Side-chain replacements in a nanobody against a Flavobacterium NTF2 family protein

The starting design was a 124-residue nanobody (VHH) modelled against a nuclear transport factor 2 family protein from an unclassified Flavobacterium. All structures and binding effects described here were computed, not measured.

Target sequence: MNIKNKQLIKDVFTQVVESTVVDEKIIADFFHPKYQQNVDGVQLDYSGFIQHMKAQKGIISNITVNFRNIVAEDELVFTNHDVIVTKNDGTIIKIHVLGEFRIAEGKIISCDELTRLEQGAPEDHNIGSMTE

Starting nanobody: QVQLQESGGGLVQAGGSLRLSCAASGRTFDTGTMGWFRQAPGKEREFVAAVFLIDGDAYYADSVKGRFTISRDNAKNTVFLQMNSLKPEDTAVYYCAGAPPIFISLREGYFDYWGKGTQVTVSS

Structure prediction before any mutation:
């Protein structure tokens, strides 16, 4: 169960979060219809999550997720990960996230996240100076 | 680019009401977040209220719950803050802010667009 649940969360990040399109069939394979999300105290249900992802994917060109740690016990998976977002205008945003995921019936039924926005885009300062 | 312009600030006695407006020019915000922050002299800027444009859900700081109401007019790209039962501690510069729909957090750092602010002064 723990190995399967950790792999489910890794696959969700690859196939849903890092995807450049919102594929509702793939999302339905991973997310329970009763899904509830809490990010820094803001709550969304399944339909709100879908709407948010559609809006998000319209203004970003890339998302990359890097796990620092991922652990599982029973129906819970905890992540410590970084999210790097590139907007369509070239802006880069870096977020550090601690996440709690609950799995029911082989699908994610809840997510509770705390985030910290990192200051300063990951740009090489010498490269920028040399090209300007 | 998006430009935000606040209006409706002023001087009011404690217990009174004010309505702030924030007009967005340029692009229409139809899927992000619009909100209000405030900064009293010598204090850090703090969250007041926000509305998610995709579904209209509103969120409030504990200090203003029950007294302030955020609303929007989609046709005019305008967000309002109705402030009732005002107290001297509500005295601050009020800033309208906007966030694109990248993240749903209401922390100040996620807001990319800021107005110049409007002064609200509540006298005893």
């Amino acid at each position: 169960m723990n190995i399967k649940n950790k792999q489910l969360i890794k696959d969700v990040f690859t196939q849903v979060v890092e995807s450049t399109v919102v594929d509702e069939k793939i999302i339905a394979d991973f997310f329970h219809p009763k899904y509830q999300q809490n990010v820094d105290g803001v709550q969304l249900d399944y339909s709100g999550f879908i709407q948010h992802m559609k809006a998000q994917k319209g203004i970003i060109s890339n998302i990359t997720v890097n796990f620092r740690n991922i652990v599982a016990e029973d129906e819970l998976v905890f992540t410590n990960h970084d999210v790097i977002v590139t907007k369509n205008d070239g802006t880069i945003i870096k977020i550090h996230v601690l996440g709690e995921f609950r799995i029911a019936e082989g699908k994610i039924i809840s997510c509770d996240e705390l985030t910290r926005l990192e200051q300063g885009a990951p740009e090489d300062h010498n490269i920028g100076s040399m090209t300007e | 680019q998006v430009q935000l312009q606040e209006s409706g600030g002023g001087l009011v006695q404690a217990g009174g009401s004010l309505r702030l407006s924030c007009a967005a020019s340029g692009r229409t915000f139809d899927t992000g977040t619009m909100g209000w922050f405030r900064q009293a002299p010598g204090k850090e800027r703090e969250f007041v209220a926000a509305v998610f444009l995709i579904d209209g859900d509103a969120y409030y700081a504990d200090s203003v719950k029950g007294r302030f109401t955020i609303s929007r007019d989609n046709a005019k790209n305008t967000v309002f803050l109705q402030m009732n039962s005002l107290k001297p501690e509500d005295t601050a510069v009020y800033y309208c802010a906007g966030a694109p729909p990248i993240f749903i957090s209401l922390r100040e750092g996620y807001f990319d667009y800021w107005g110049k602010g409007t002064q609200v002064t509540v006298s005893s």

Numbering is sequential along each chain, not an antibody scheme. CDR3 made most of the interface: its P101, I102, F103 and I104 lay across a largely nonpolar target surface that included V39, V42, L44, I59, I93 and I95. Binder S105 and R107 engaged target D40, binder Y110 met target T115 and L117, and binder D112 paired with target K87. CDR1 touched target A55, while CDR2 rested on target V42, Q43 and Q51. Each round modified the incumbent, the best design up to that point.

1. The first replacement was S105Y, at a CDR3 serine that sat against target D40 and hydrogen-bonded to it. Predicted affinity was far lower, and the starting design remained the incumbent. The variant could not be placed reliably on the target. A tyrosine ring was probably too large for a spot where a short side chain already reached the carboxylate.

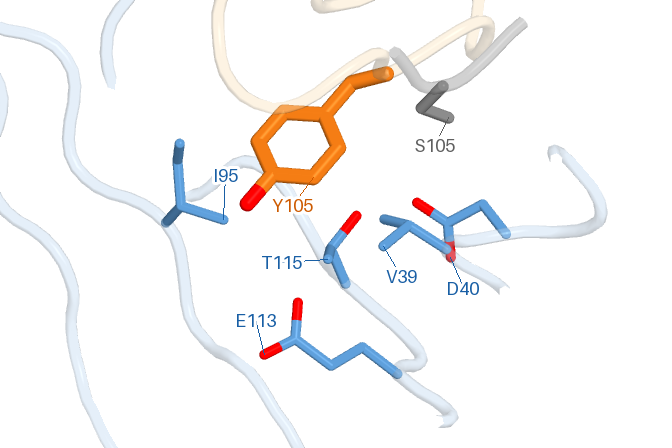
S105Y near target V39, D40 and T115, with the old side chain in gray, the new one in orange and target residues in blue. Dashes in these pictures mark polar contacts in a single prediction; the text counts only contacts that most of the models share.

2. This round combined P101L and G109I in CDR3. The proline had rested on target A55 and I59, and the glycine had only grazed target L117. The result was a large predicted loss, and the pair was dropped. No dependable binding arrangement emerged. Proline restricts a backbone and glycine permits unusual turns, so either replacement could have disturbed the loop's shape.

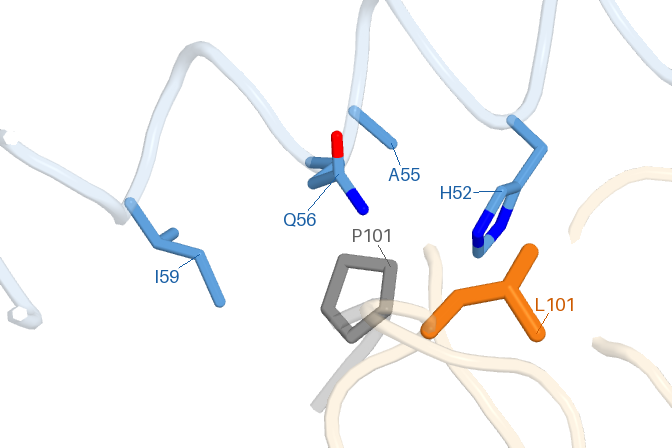
P101L, overlaid on the earlier design's pose, beside target H52, A55, Q56 and I59.

3. Y110F removed the hydroxyl from a CDR3 tyrosine that hydrogen-bonded to target T115 and leaned on target L117. The variant was a poorer predicted binder, so tyrosine stayed. Phenylalanine kept the contact with target L117 and reached target I95, but the hydrogen bond was gone. This suggested that the polar link was worth more than the added nonpolar contact.

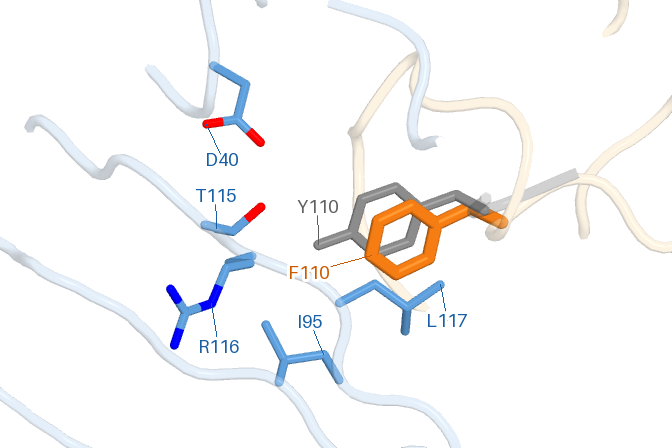
Y110F among target I95, T115 and L117.

4. Next came I104L with D112A, both in CDR3. The isoleucine had nestled among target V39, V42, L44 and H52, and the aspartate had formed a salt bridge with target K87. Together they were predicted to impair binding and were not kept. Leucine no longer reached target V42, alanine merely brushed target N126, and binder F103 came away from target V85. Altered branching at 104 may have loosened the fit, though its effect could not be separated from that of D112A.

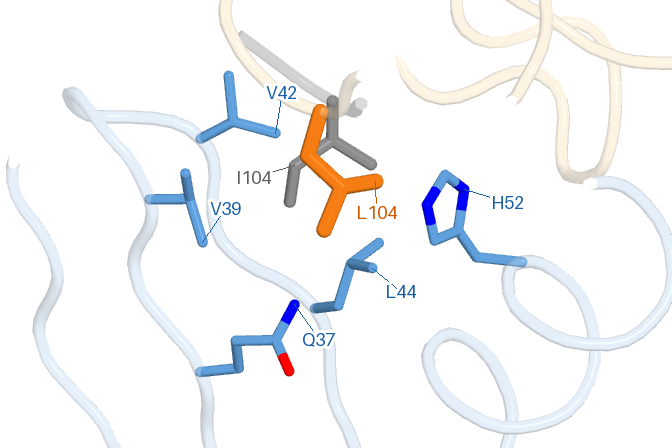
I104L with target V39, V42, L44 and H52.

5. Y59K in CDR2 was paired with S105Y. Binder Y59 had lain on target V42 and hydrogen-bonded to the backbone of target Q43, while the serine had bonded to target D40. This was a much poorer predicted binder and was discarded. Its position on the target was uncertain. Because S105Y had done similar harm alone, the round said little about the lysine.

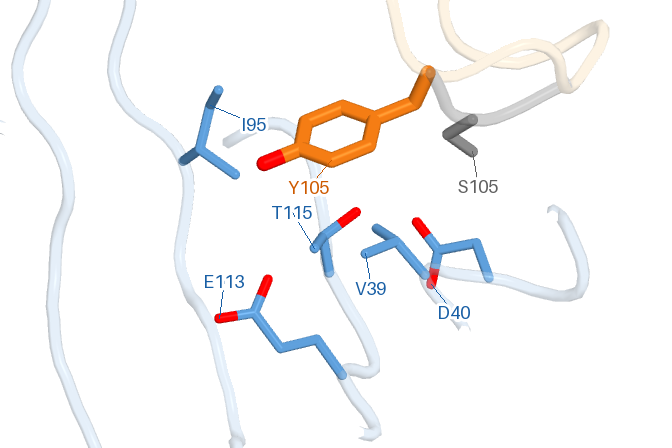
S105Y shown against target D40, I95, E113 and T115.

6. F52M and Y59S replaced CDR2 aromatics that both touched target V42, the tyrosine also bonding to the target Q43 backbone. Predicted affinity fell sharply, leaving the incumbent in place. The model settled on no trustworthy complex. Removing both rings may have left CDR2 with too little support, but neither replacement could be blamed individually.

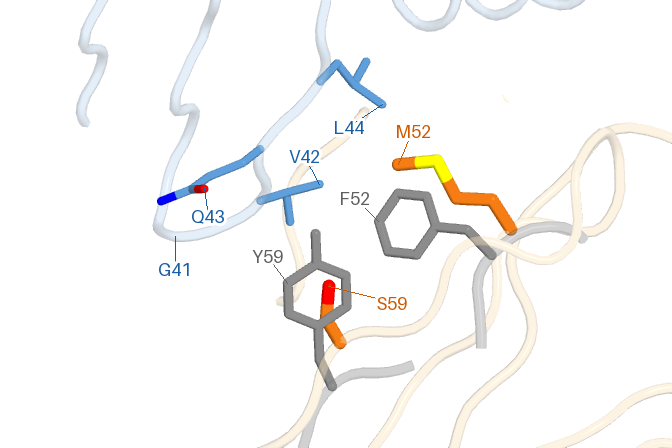
F52M and Y59S beside target G41, V42, Q43 and L44.

7. T31M in CDR1 came with P101W in CDR3. Both original residues had contacted target A55, and the proline also met target I59. The pair was predicted to impair binding severely and was set aside. There was no reliable structure to inspect, but larger side chains facing the same target helix could plausibly have crowded it.

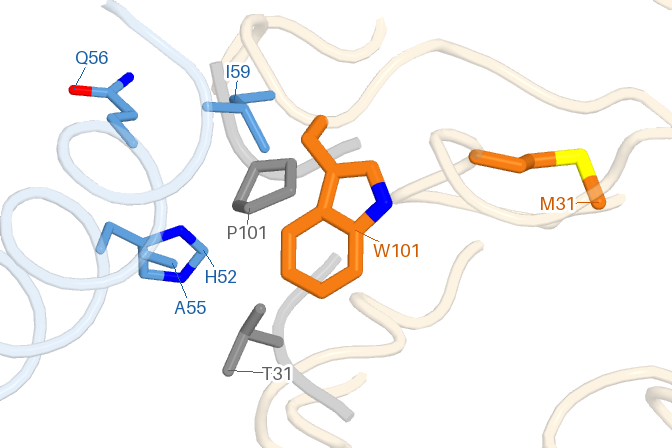
T31M and P101W near target H52, A55, Q56 and I59.

8. I54V shortened a CDR2 residue lying against target Q51, and Y110R replaced the tyrosine that engaged target T115 and L117. A large predicted loss followed, and neither was carried forward. The binding mode was unresolved. Given round 3, the arginine was the likelier cause, since a flexible cation would poorly mimic a rigid ring tipped with a hydroxyl.

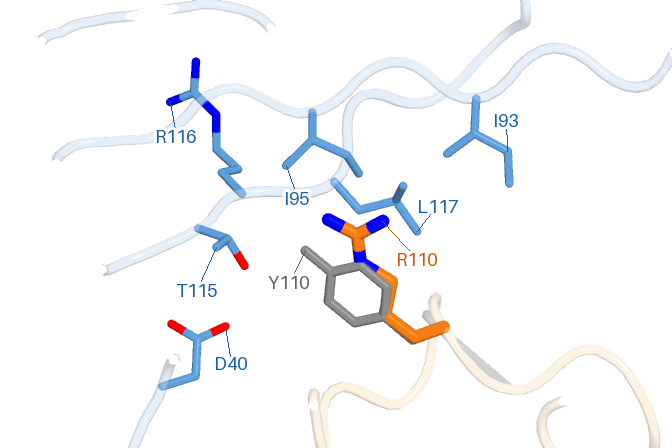
Y110R, superimposed on the earlier design's pose, with target D40, I95, T115 and L117.

9. This round tried D55H in CDR2 and P101Q in CDR3. The aspartate had been in marginal contact with target L44, and the proline had covered target A55 and I59. Predicted affinity was lower, so the starting design stood. Histidine skimmed target L44 and Q51, while glutamine met target H52 in place of the proline's partners. Every variant lacking P101 had lost ground, suggesting that its compact ring suited this helix, although it was never replaced alone.

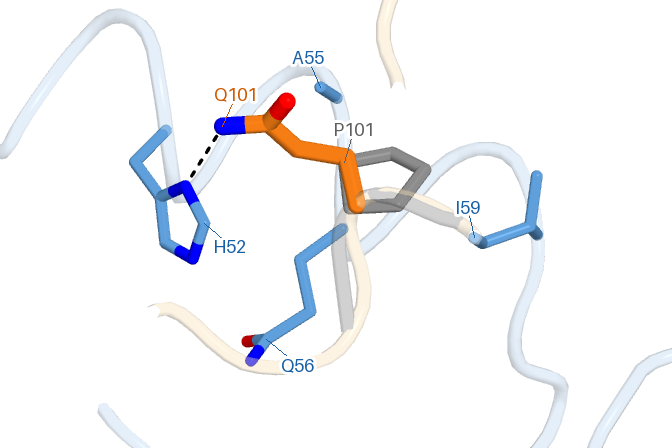
P101Q alongside target H52, A55, Q56 and I59.

10. D112F put an aromatic ring in place of the CDR3 aspartate that paired with target K87. The variant was a better predicted binder and became the incumbent. Phenylalanine settled against target I93, L117, A121 and P122. Nearby, binder I102 gained target I93, while binder F103 exchanged target V85 and I93 for T115. Covering this nonpolar patch apparently outweighed the salt bridge, which is reasonable because charged groups must give up favorable interactions with water to pair.

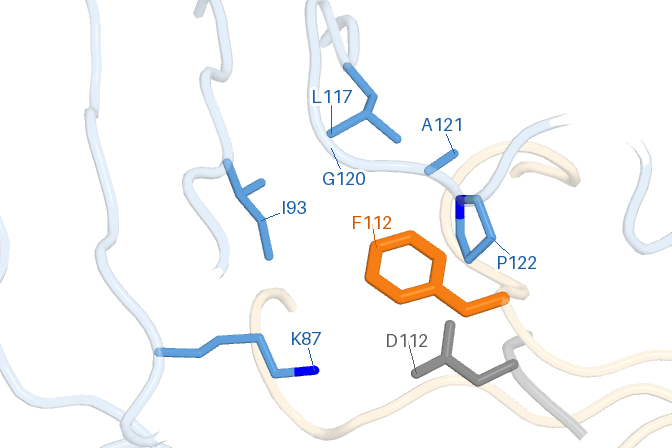
D112F with target K87, I93, L117, A121 and P122.

11. F52G removed the CDR2 ring that touched target V42, and I102V trimmed a CDR3 residue that contacted target I59, V85, K87 and I93 and bonded through its backbone to target Q56. Predicted affinity was much lower, and both were rejected. Glycine made no consistent contact, and valine lost target I93 and the hydrogen bond. Either could have mattered, though this and round 6 together hinted that binder F52 was an important support.

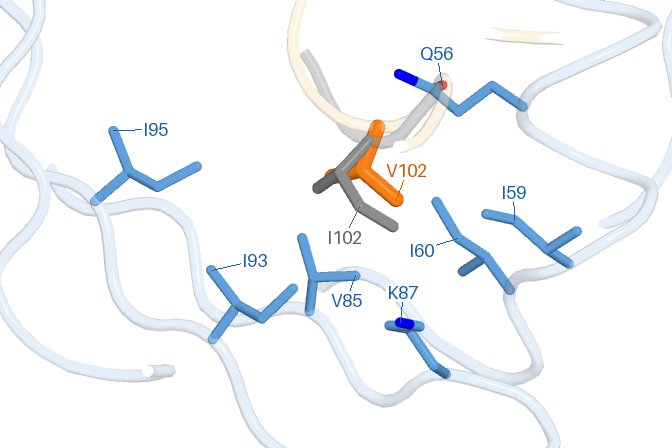
I102V among target Q56, I59, V85, K87 and I93.

12. Y110G and Y113K replaced CDR3 tyrosines, the former engaged with target T115 and L117 and the latter just within reach of target K87. The outcome was a large predicted loss, and the incumbent held. No convincing placement was found. Glycine removed both ring and hydroxyl at 110, which may have been enough, although the lysine could also have contributed.

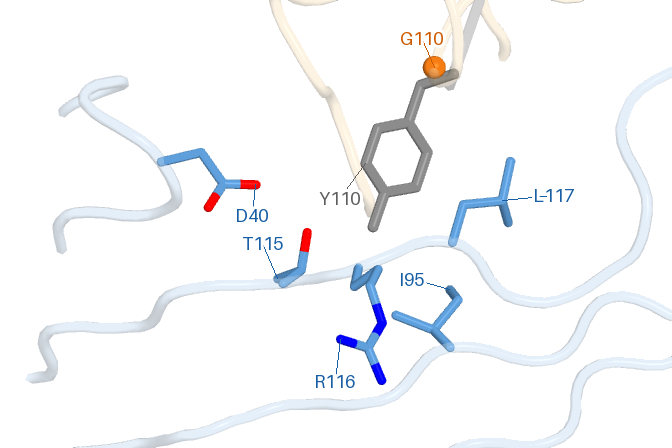
Y110G, laid over the earlier design's pose, near target I95, T115 and L117.

13. I54V returned, now with D57A, also in CDR2. The isoleucine had touched target Q51, and the aspartate had no regular target partner. The pair was predicted to improve binding and joined F112 in the incumbent. Valine contacted target Q51 and H52, while alanine made no lasting contact. Binder F52 gained target H52, binder F103 traded target T115 for I93 and L117, and binder I102 and F112 lost target I93. The smaller residue may have let CDR2 sit closer, or removing the charge may have helped indirectly. The result also strengthened the case against Y110R in round 8.

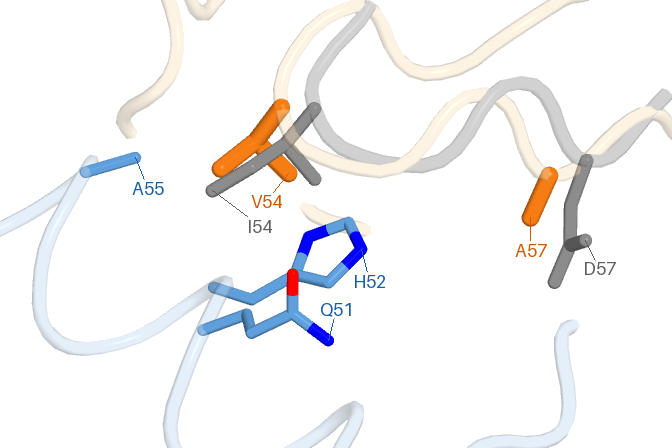
I54V and D57A with target Q51, H52 and A55.

14. Y59N in CDR2 was combined with P100D in CDR3. The tyrosine had engaged target V42 and the Q43 backbone, whereas the proline had scarcely met target I59. Predicted affinity was higher, and both were carried forward. Asparagine only brushed target V42, and binder F103 lost target L117, but the aspartate lay against target I59 and formed a salt bridge with target K87. That bridge seemed the likelier source of the gain, though it was not isolated. It gave the lysine an acidic partner again while leaving binder F112 on its patch.

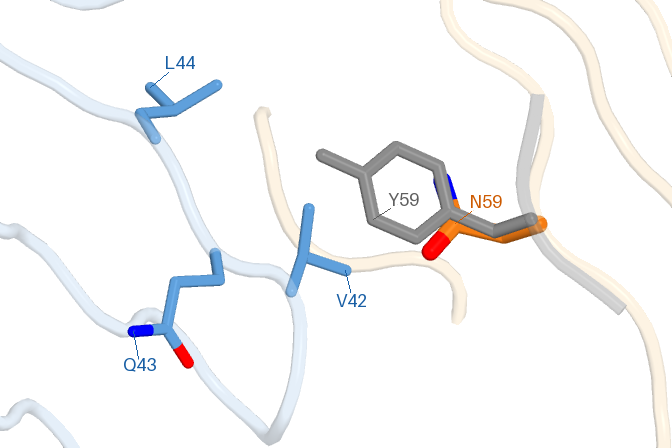
Y59N beside target V42, Q43 and L44.

15. F103L and F112V swapped CDR3 rings for smaller aliphatic groups. Binder F103 had covered target I93 and I95, and binder F112 had spanned target L117, G120, A121 and P122. The variant was a far poorer predicted binder and was dropped. Leucine retained only target I95, valine had no stable contact, and binder I104 lost target V39 and L44. Hydrogen bonds appeared from the binder P101 backbone to target Q56 and from binder Y110 to the target R116 backbone, but did not compensate. Nonpolar character without the rings' reach was apparently insufficient.

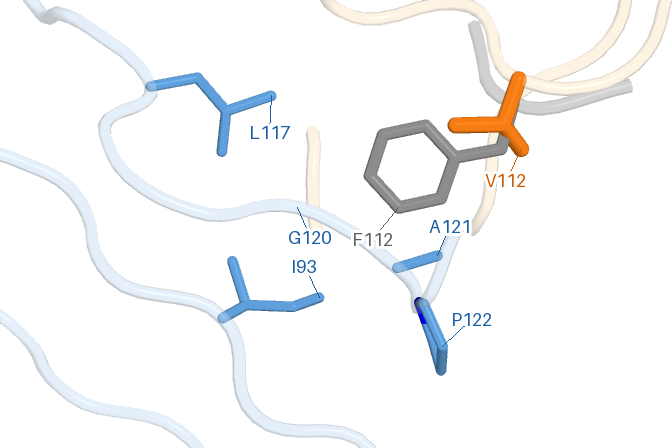
F112V near target L117, G120, A121 and P122.

16. V54I and F112D restored starting residues. The valine by then touched target Q51, H52 and A55, and the phenylalanine lay on target L117 and the G120 to P122 loop. The combination brought a large predicted loss and was not adopted. Isoleucine hardly reached target Q51, and aspartate only grazed target K87. Other CDR3 contacts rearranged, and binder Y110 lost a hydrogen bond it had acquired to the target L117 backbone. Lost packing was the probable cause, and with binder D100 already serving target K87, another aspartate may have had little to offer.

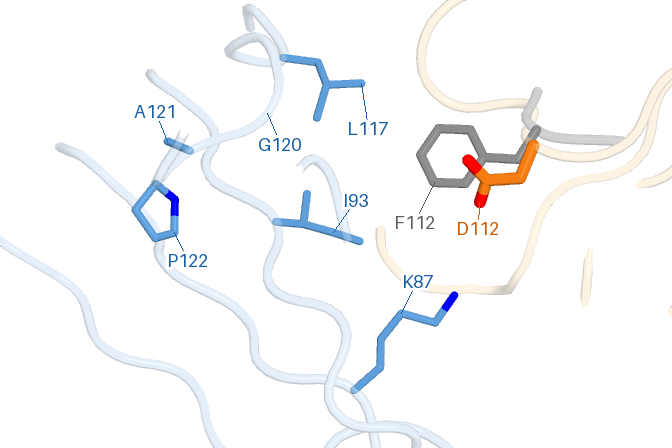
F112D with target K87, L117, G120, A121 and P122.

17. L106H placed a polar ring at a CDR3 position that rested on target V42. Predicted affinity was essentially unchanged, and the incumbent kept its leucine. Histidine made the same contact, suggesting that this site did not require a purely nonpolar side chain.

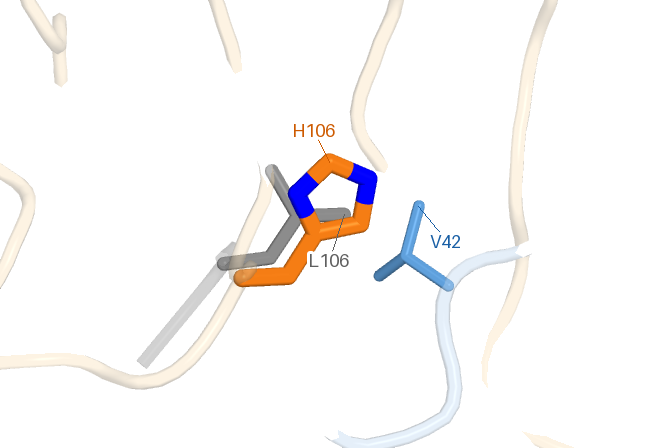
L106H next to target V42.

18. L106W was tried with Y110D. The leucine had touched target V42, while the tyrosine had leaned on target L117 and hydrogen-bonded to its backbone and to target T115. The pair was predicted to impair binding greatly and was discarded. Tryptophan still met target V42, but the aspartate sat close to the like-charged target D40. The nanobody shifted, separating binder V54, F103 and I104 from target Q51, I95 and V39, respectively. Repulsion and the missing tyrosine contacts were the likely causes, although tryptophan's bulk could not be excluded.

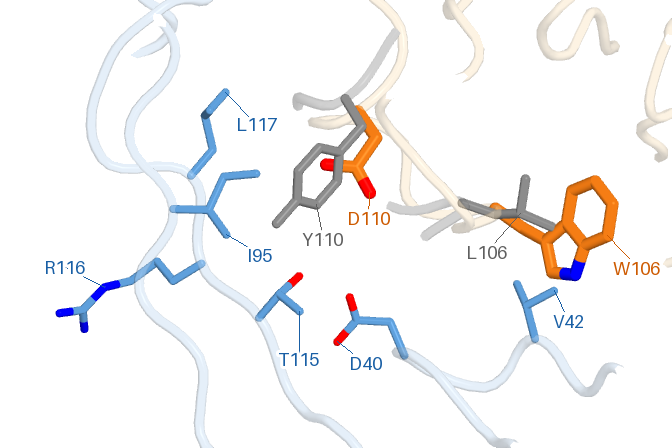
L106W and Y110D among target D40, V42, T115 and L117.

The best design was the incumbent from round 14, carrying I54V, D57A, Y59N, P100D and D112F. It was a far better predicted binder than the start, and its interface was modelled with confidence.

Final nanobody: QVQLQESGGGLVQAGGSLRLSCAASGRTFDTGTMGWFRQAPGKEREFVAAVFLVDGAANYADSVKGRFTISRDNAKNTVFLQMNSLKPEDTAVYYCAGADPIFISLREGYFFYWGKGTQVTVSS

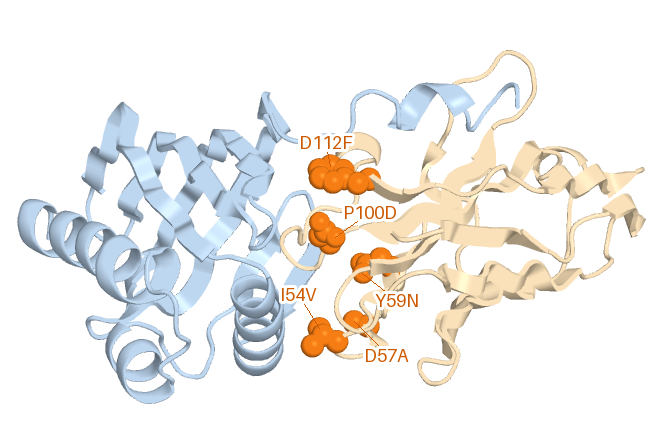
The whole final complex, with the target in pale blue, the binder in pale orange and the side chains that differ from the start as orange spheres.

Against this target, the predictions favored a nonpolar CDR3 core with well-placed polar anchors. The clearest gain came from phenylalanine at binder 112, covering target L117 and the G120 to P122 loop. Single replacements also supported keeping a small hydrogen-bonding residue at binder 105 for target D40, and tyrosine at binder 110 for target T115 and L117. Binder R107 paired with target D40 as well, but was never varied.

Paired replacements gave less certain support for retaining binder P101, I102, F103 and I104 and the ring of binder F52. They also favored the compact V54 against the target helix and an acid at binder 100 facing target K87, accompanied by A57 and N59. Binder 106 accepted either leucine or histidine. The predictions argued against bulk at binder 105 and probably 101, shrinking the residues that covered the target's nonpolar patches, and putting a negative charge at binder 110, close to target D40.